Interviewer: What chemical problem does this site pose for a binder?

Designer: The target is a polyketide cyclase/dehydrase, and the site spreads over strands and loops where acidic, basic, polar and hydrophobic side chains lie close together. Our binder, a nanobody, has to cover that mixed surface without stranding a charge or a polar group. All structures and binding effects here are computed rather than measured.

Interviewer: The target sequence is: MWTHEESIEIDATPAQVWAVFADVPGWQRWNAGIERIQLHGPFATGTTFTMQPPGTDAFVSTLIAVDEQQAFTDETLIDETRVVVDHRIEALSPRRVRVTYATQITGPEAASIGPQVTGDFGDVLRALKRIAEEAG

The starting nanobody is: QVQLVESGGGLVQAGGSLRLSCAASGFTSPPILMAWYRQAPGKEREWVAAIDTRDGDPKYADSVKGRFTISRDNAKNTVYLQMNSLKPEDTAVYYCYVVSKDEYWGQGTQVTVSA

Predicted structure:
Amino acid sequence: MWTHEESIEIDATPAQVWAVFADVPGWQRWNAGIERIQLHGPFATGTTFTMQPPGTDAFVSTLIAVDEQQAFTDETLIDETRVVVDHRIEALSPRRVRVTYATQITGPEAASIGPQVTGDFGDVLRALKRIAEEAG
Amino acid sequence: QVQLVESGGGLVQAGGSLRLSCAASGFTSPPILMAWYRQAPGKEREWVAAIDTRDGDPKYADSVKGRFTISRDNAKNTVYLQMNSLKPEDTAVYYCYVVSKDEYWGQGTQVTVSA
């Protein structure tokens, strides 16, 4: 099993960050790791989405958990390798949260895929912070 | 070269049925998701139904559950949409959507449901 966690503190409420997460078509506006994204249904457990990073093949992920204002989790299957990313919101105070992207990868390619999946999370989290704080 | 060929659209009275099909060919990698979207005049394109080719479970928008059925041929890259109990609000251009290495959209087929 390969794991990675990265966190950022954001001067926003859980609802403000959740609004950014729930606007899946809008992710490409702040997340430079997304060239194309298409949500195939509501932002809810069981829904799939297509995501294409710049210059790479598209893949399909499944929302395996959506807990409003608390977390959502996606799962991507790449052959025998399973990538799970949990996106957690923890309230620190009324207008400050900690957001954590926690990744678990299992299967034969976990160690080679892990850095590719998580390598931009620092930049992604800083962009999330900026857009969420601008909304508030 | 990837091709999506949609068929089965047309004019039908409310309460009627239509069956759409989309034959997908020319992929270098097998499709991993097949879906239908629709767009009514003056509205944004909206998701209708999808089938993940990896597990085969169909999914539907709430507005069509119980009336529409998505399916595919196990051996083919062909997806179907059986539309029953059609309503005037189902009037739209219906688009086939397929993902493999890239996403692909069909040119659309018109469905018109008259009162």

Numbering runs sequentially along each chain, with no antibody scheme. Each step makes a replacement in the parent sequence, meaning the best design so far. In the binder's CDR3, Glu103 rests against the target's Arg36. Does E103R cost us any binding?

Designer: Yes, binding is predicted to drop, and the variant has no reliable placement on the target. Swapping an acid for a base beside Arg36 probably brings like charges together. Glu103 stays.

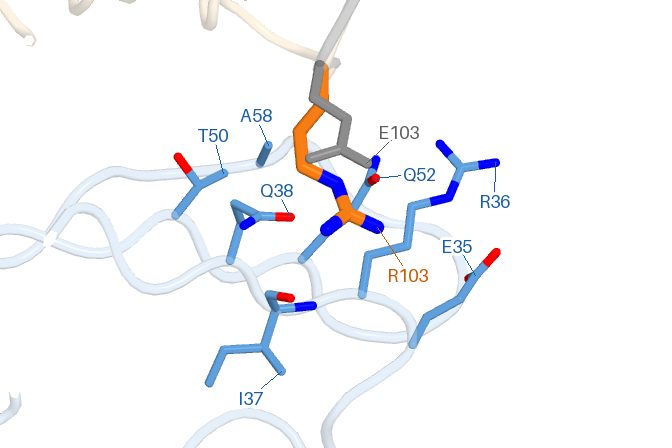
E103R overlaid on the earlier design's pose near target Glu35, Arg36 and Gln38, with the old side chain gray, the new one orange and target residues blue. These views use one predicted model apiece and draw its polar contacts as dashes; the text goes by what most predictions agree on, which may be fewer bonds.

Interviewer: Arg54 in CDR2 only grazes the target's Val60, Thr62 and Leu77. True or false: R54M would boost affinity.

Designer: False; predicted affinity goes down, and the binding arrangement becomes uncertain. Methionine might seem suited to those largely hydrophobic neighbours, and such light contacts don't explain the loss. We keep the arginine.

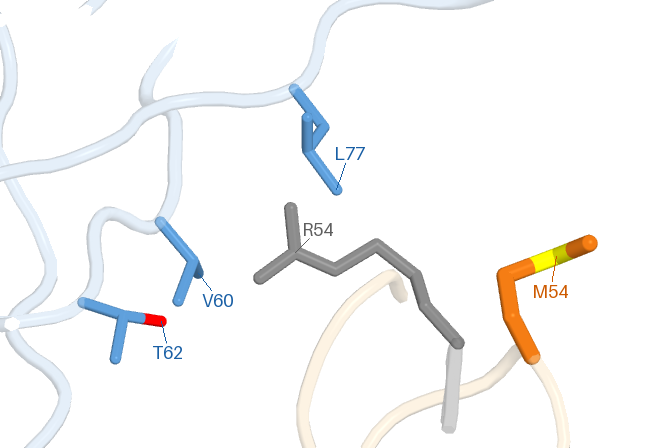
R54M with target Val60, Thr62 and Leu77.

Interviewer: Also in CDR2, Asp52 just brushes the target's Thr48. Would you classify D52L as enhancing, neutral or detrimental?

Designer: Enhancing, by a large predicted margin. Leu52 settles against the target's Val60. An aspartate is costly to pull out of water without a good partner, so an uncharged, hydrophobic side chain probably suits this spot better. D52L enters the parent sequence.

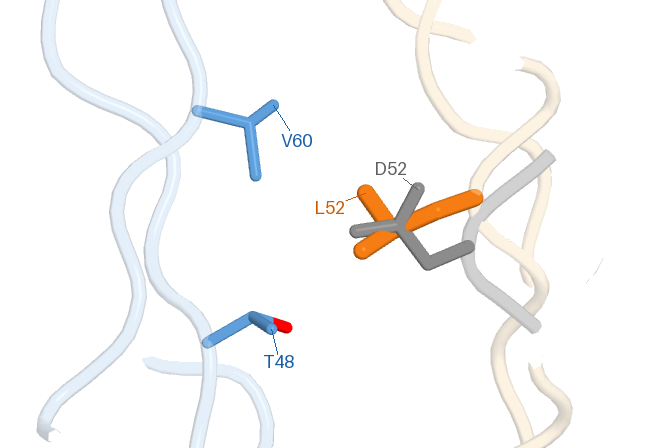
D52L with target Thr48 and Val60.

Interviewer: Lys101 in CDR3 lies against the target's Asp57. It also makes a backbone hydrogen bond to target Gln52 and pairs backbone to backbone with target Ala58. Say what K101L does to the interaction.

Designer: It loosens the modelled interaction greatly. Leucine keeps the contacts with Asp57 and Ala58, but both this position and the binder's Asp102 lose their hydrogen bonds to Gln52. Asp102 gains a salt bridge with target Arg36, and Leu52 gains contact with target Thr48, yet these don't compensate. Losing the positive charge beside Asp57 may be part of the cost. Lys101 remains.

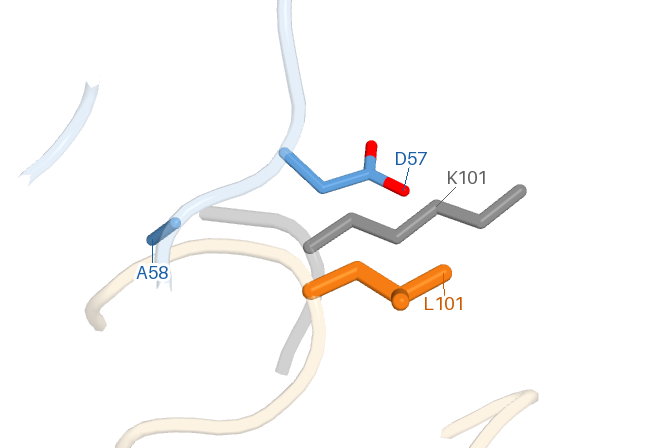
K101L with target Asp57 and Ala58.

Interviewer: Take the same lysine, with the same contacts. How does the K101H variant bind compared with the parent sequence?

Designer: More weakly, in the prediction. Histidine preserves the contacts with Gln52, Asp57 and Ala58, so those alone can't account for it. Histidine is mostly uncharged at neutral pH, and both replacements fit the idea that a flexible, positive side chain is preferred near Asp57. The lysine stays.

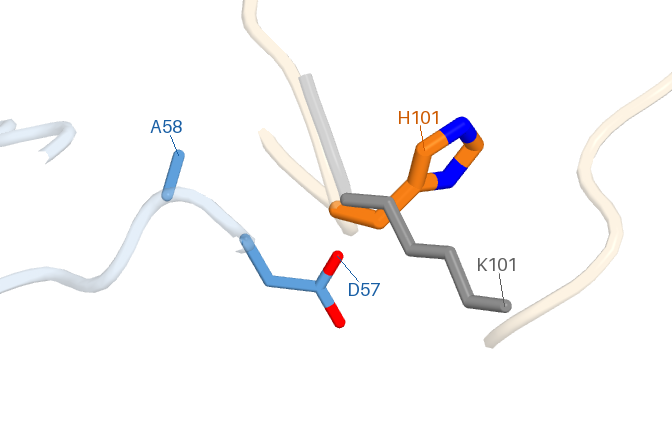
K101H with target Asp57 and Ala58.

Interviewer: Tyr97 in CDR3 sits against the target's Gln38 and His40 and hydrogen-bonds to its Thr50. Does Y97Q cost us anything?

Designer: Yes, a great deal of predicted binding, and no dependable complex emerges. Glutamine can form hydrogen bonds, but it probably can't replace a broad ring that covers Gln38 and His40 while holding a hydroxyl out to Thr50. We retain Tyr97.

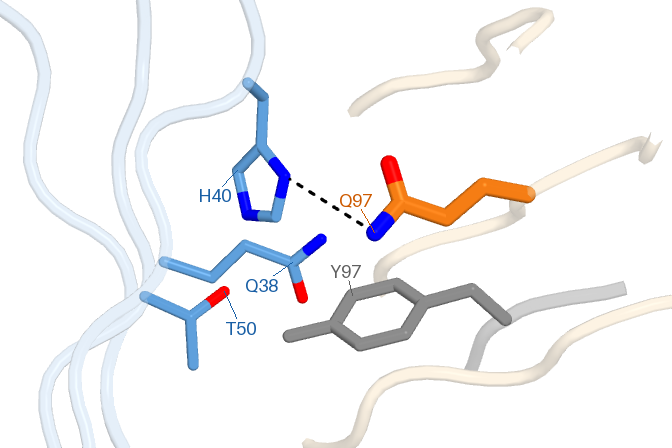
Y97Q with target Gln38, His40 and Thr50.

Interviewer: In CDR1, Leu33 nestles against the target's His40 and Val60. True or false: L33I would raise affinity.

Designer: False; computed affinity falls sharply, and the variant's position on the target is unresolved. The two residues are isomers, which points to shape. Isoleucine branches right next to the backbone and may fit poorly between those partners. Leu33 is kept.

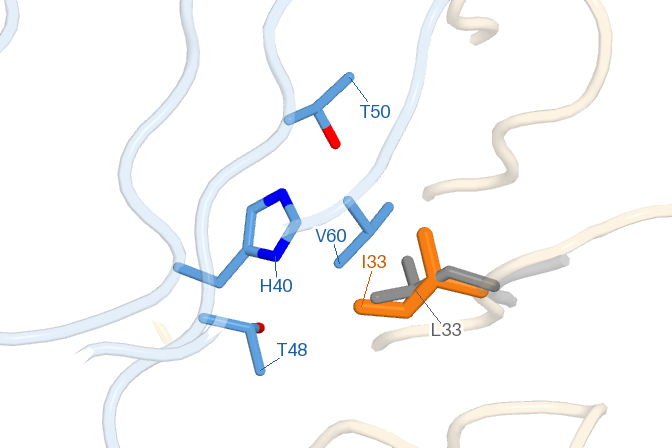
L33I with target His40, Thr48, Thr50 and Val60.

Interviewer: Its neighbour Ile32 contacts the target's Phe59 and Val60. Is I32L enhancing, neutral or detrimental?

Designer: Enhancing, according to the prediction. Leu32 keeps Val60 and gives up Phe59, while the binder's Leu52 gains contact with target Thr48. Moving the branch outward may let CDR1 and CDR2 seat better together. The parent sequence now carries I32L as well as D52L.

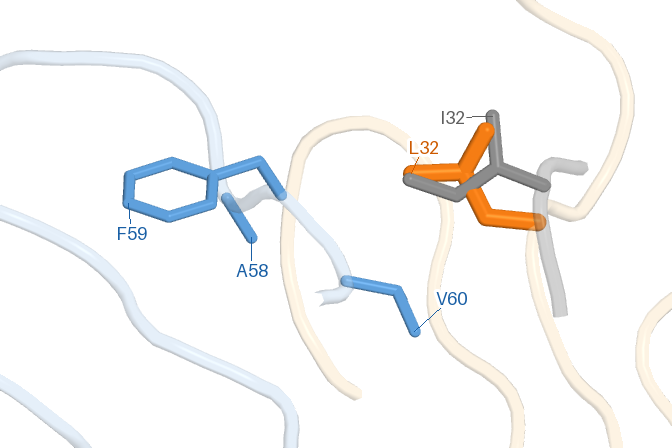
I32L with target Ala58, Phe59 and Val60.

Interviewer: Ser100 in CDR3 makes only glancing contact with the target's Ala58. What does S100Y do to the interaction?

Designer: It is predicted to loosen it. The tyrosine finds no lasting partner on the target, although the binder's Val99 picks up contact with target Val60. The ring seems to add bulk without adding interface, and it may disturb the loop. Ser100 stays.

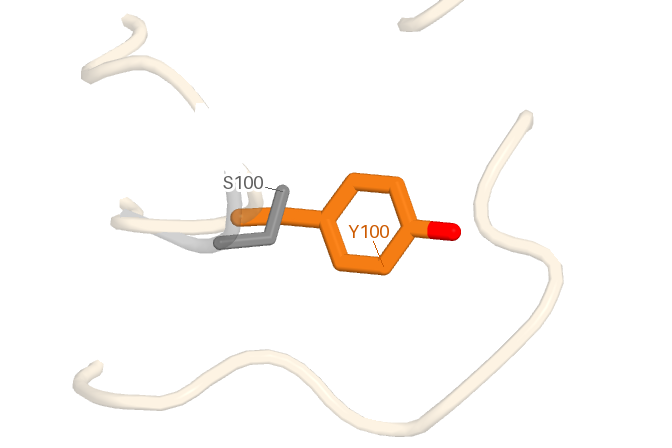
S100Y, with no target residue close enough to be drawn.

Interviewer: Next door, Val99 presses on the target's Thr50. Describe how V99N binds relative to the parent sequence.

Designer: Far more weakly, as modelled, with no trustworthy docked arrangement. Asparagine is similar in size, but it likely puts a polar amide where a nonpolar surface fits against the threonine. We hold on to Val99.

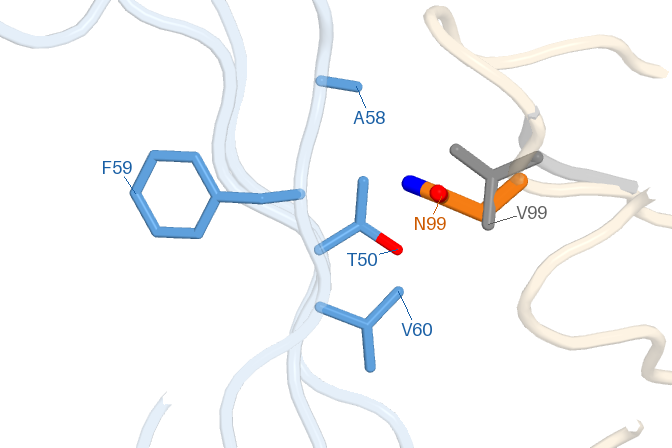
V99N overlaid on the earlier design's pose, with target Thr50, Ala58, Phe59 and Val60.

Interviewer: In the current parent sequence, the binder's Glu103 both leans on the target's Arg36 and forms a salt bridge with it. Is there a cost to E103S?

Designer: Yes, the predicted loss is large, and the complex is no longer well defined. Serine is short and neutral, so it presumably supplies neither the reach nor the charge that Arg36 favors. Glu103 is retained.

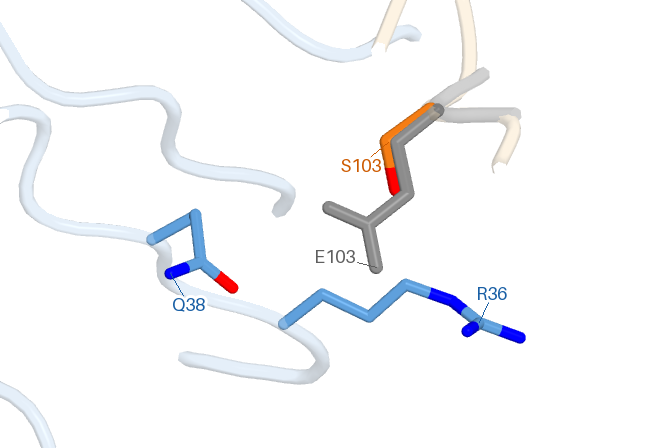
E103S overlaid on the earlier design's pose, with target Arg36 and Gln38.

Interviewer: Back in CDR1, Leu32 rests on the target's Val60. True or false: L32F would strengthen binding.

Designer: False; expected affinity drops steeply, and the variant can't be placed with confidence. Isoleucine and leucine both fit here, so the larger, rigid ring probably crowds the space. Leu32 remains.

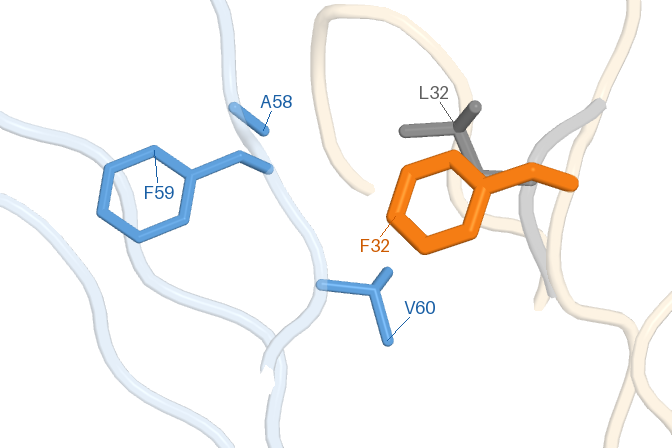
L32F overlaid on the earlier design's pose, with target Ala58, Phe59 and Val60.

Interviewer: Asp102 in CDR3 hydrogen-bonds to the target's Gln52. How do you classify D102R: enhancing, neutral or detrimental?

Designer: It is predicted to be enhancing. Arg102 trades that hydrogen bond for a salt bridge with the target's Glu35. Its length and positive charge probably turn a nearby acid into a partner. D102R joins the parent sequence.

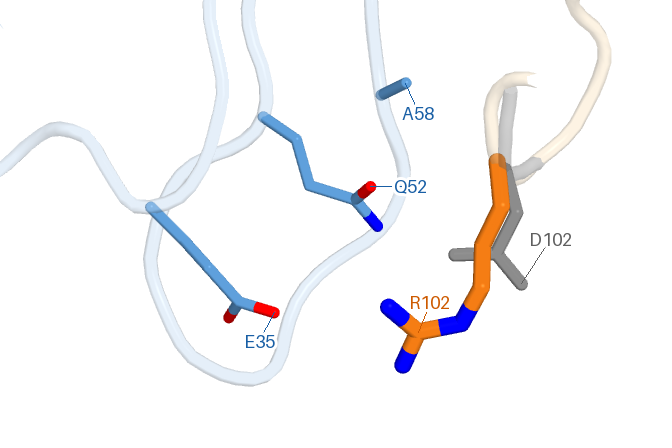
D102R with target Glu35, Gln52 and Ala58.

Interviewer: The binder's Leu52 now contacts both Thr48 and Val60 on the target. Say what L52V does to the interaction.

Designer: Nothing notable; the predicted interaction holds. Valine merely skims Thr48 and no longer reaches Val60. That suggests the earlier gain at this position owed more to removing the aspartate than to leucine's particular contacts. With no clear advantage for valine, Leu52 stays.

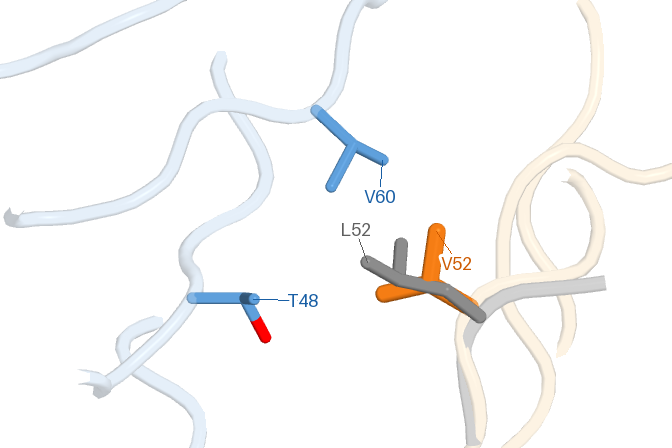
L52V with target Thr48 and Val60.

Interviewer: Return to the binder's Ser100, still at the fringe of the target's Ala58. How does S100P compare with the parent sequence?

Designer: It is computed to bind much more weakly, without a convincing position on the target. Proline restricts the backbone and removes its amide hydrogen, which could distort the stretch where Lys101 pairs with Ala58. Together with the tyrosine result, this suggests the loop prefers something small and adaptable here. Serine is kept.

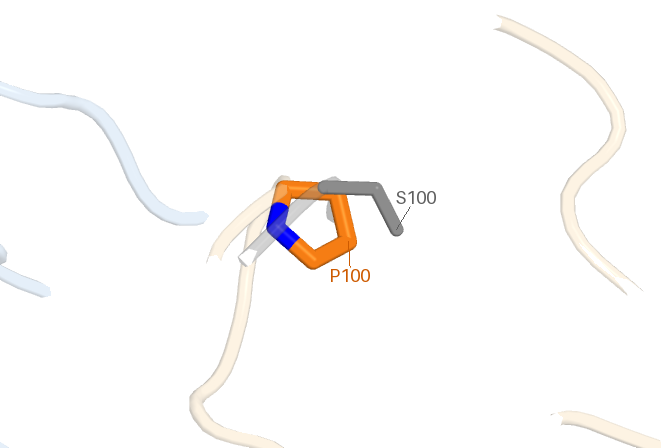
S100P overlaid on the earlier design's pose, with no target residue close enough to be drawn.

Interviewer: The binder's Glu103 still has its contact and salt bridge with the target's Arg36. Does E103P cost us binding?

Designer: Yes, predicted binding declines. Proline still touches Arg36, but the salt bridge is gone, the binder's Arg102 ends up close to the like-charged Arg36, and Tyr97 loses its hydrogen bond to target Thr50. All the replacements at 103 remove the negative charge, which is likely their shared weakness. Glu103 stays.

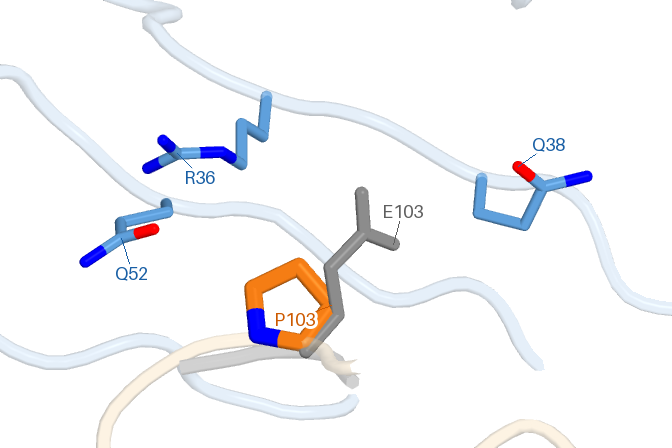
E103P with target Arg36, Gln38 and Gln52.

Interviewer: Which design comes out best overall?

Designer: The one carrying I32L, D52L and D102R. It is predicted to bind far better than the start, with a confidently modelled interface. Its sequence is: QVQLVESGGGLVQAGGSLRLSCAASGFTSPPLLMAWYRQAPGKEREWVAAILTRDGDPKYADSVKGRFTISRDNAKNTVYLQMNSLKPEDTAVYYCYVVSKREYWGQGTQVTVSA

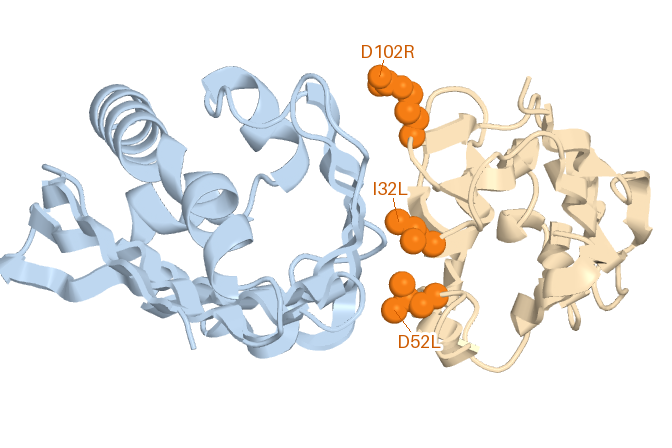
The whole final complex, with the target pale blue, the binder pale orange and the side chains that differ from the start as orange spheres.

Interviewer: So what does this target want from a binder?

Designer: The predictions favor well-fitted aliphatic side chains around the target's Val60, Thr48, Thr50 and His40. On the binder, that means leucine at 32 and 33, leucine or valine at 52, and valine at 99. Tyr97 supplies a ring for target Gln38 and His40 and a hydroxyl for Thr50. Framework residues Tyr37, Trp47 and Trp105 also contact the target's stretch from Gln38 to Gly41, though no replacement tests them.

They also favor matched charges in CDR3: Lys101 beside target Asp57, Arg102 with Glu35, and Glu103 with Arg36. Arg54, which ends up against target Leu77, is preferred over methionine.

What they disfavor is an acid at 52, an aromatic ring at 32, branching next to the backbone at 33, a polar amide at 97 or 99, bulk or proline at 100, and losing the charge at 101 or 103.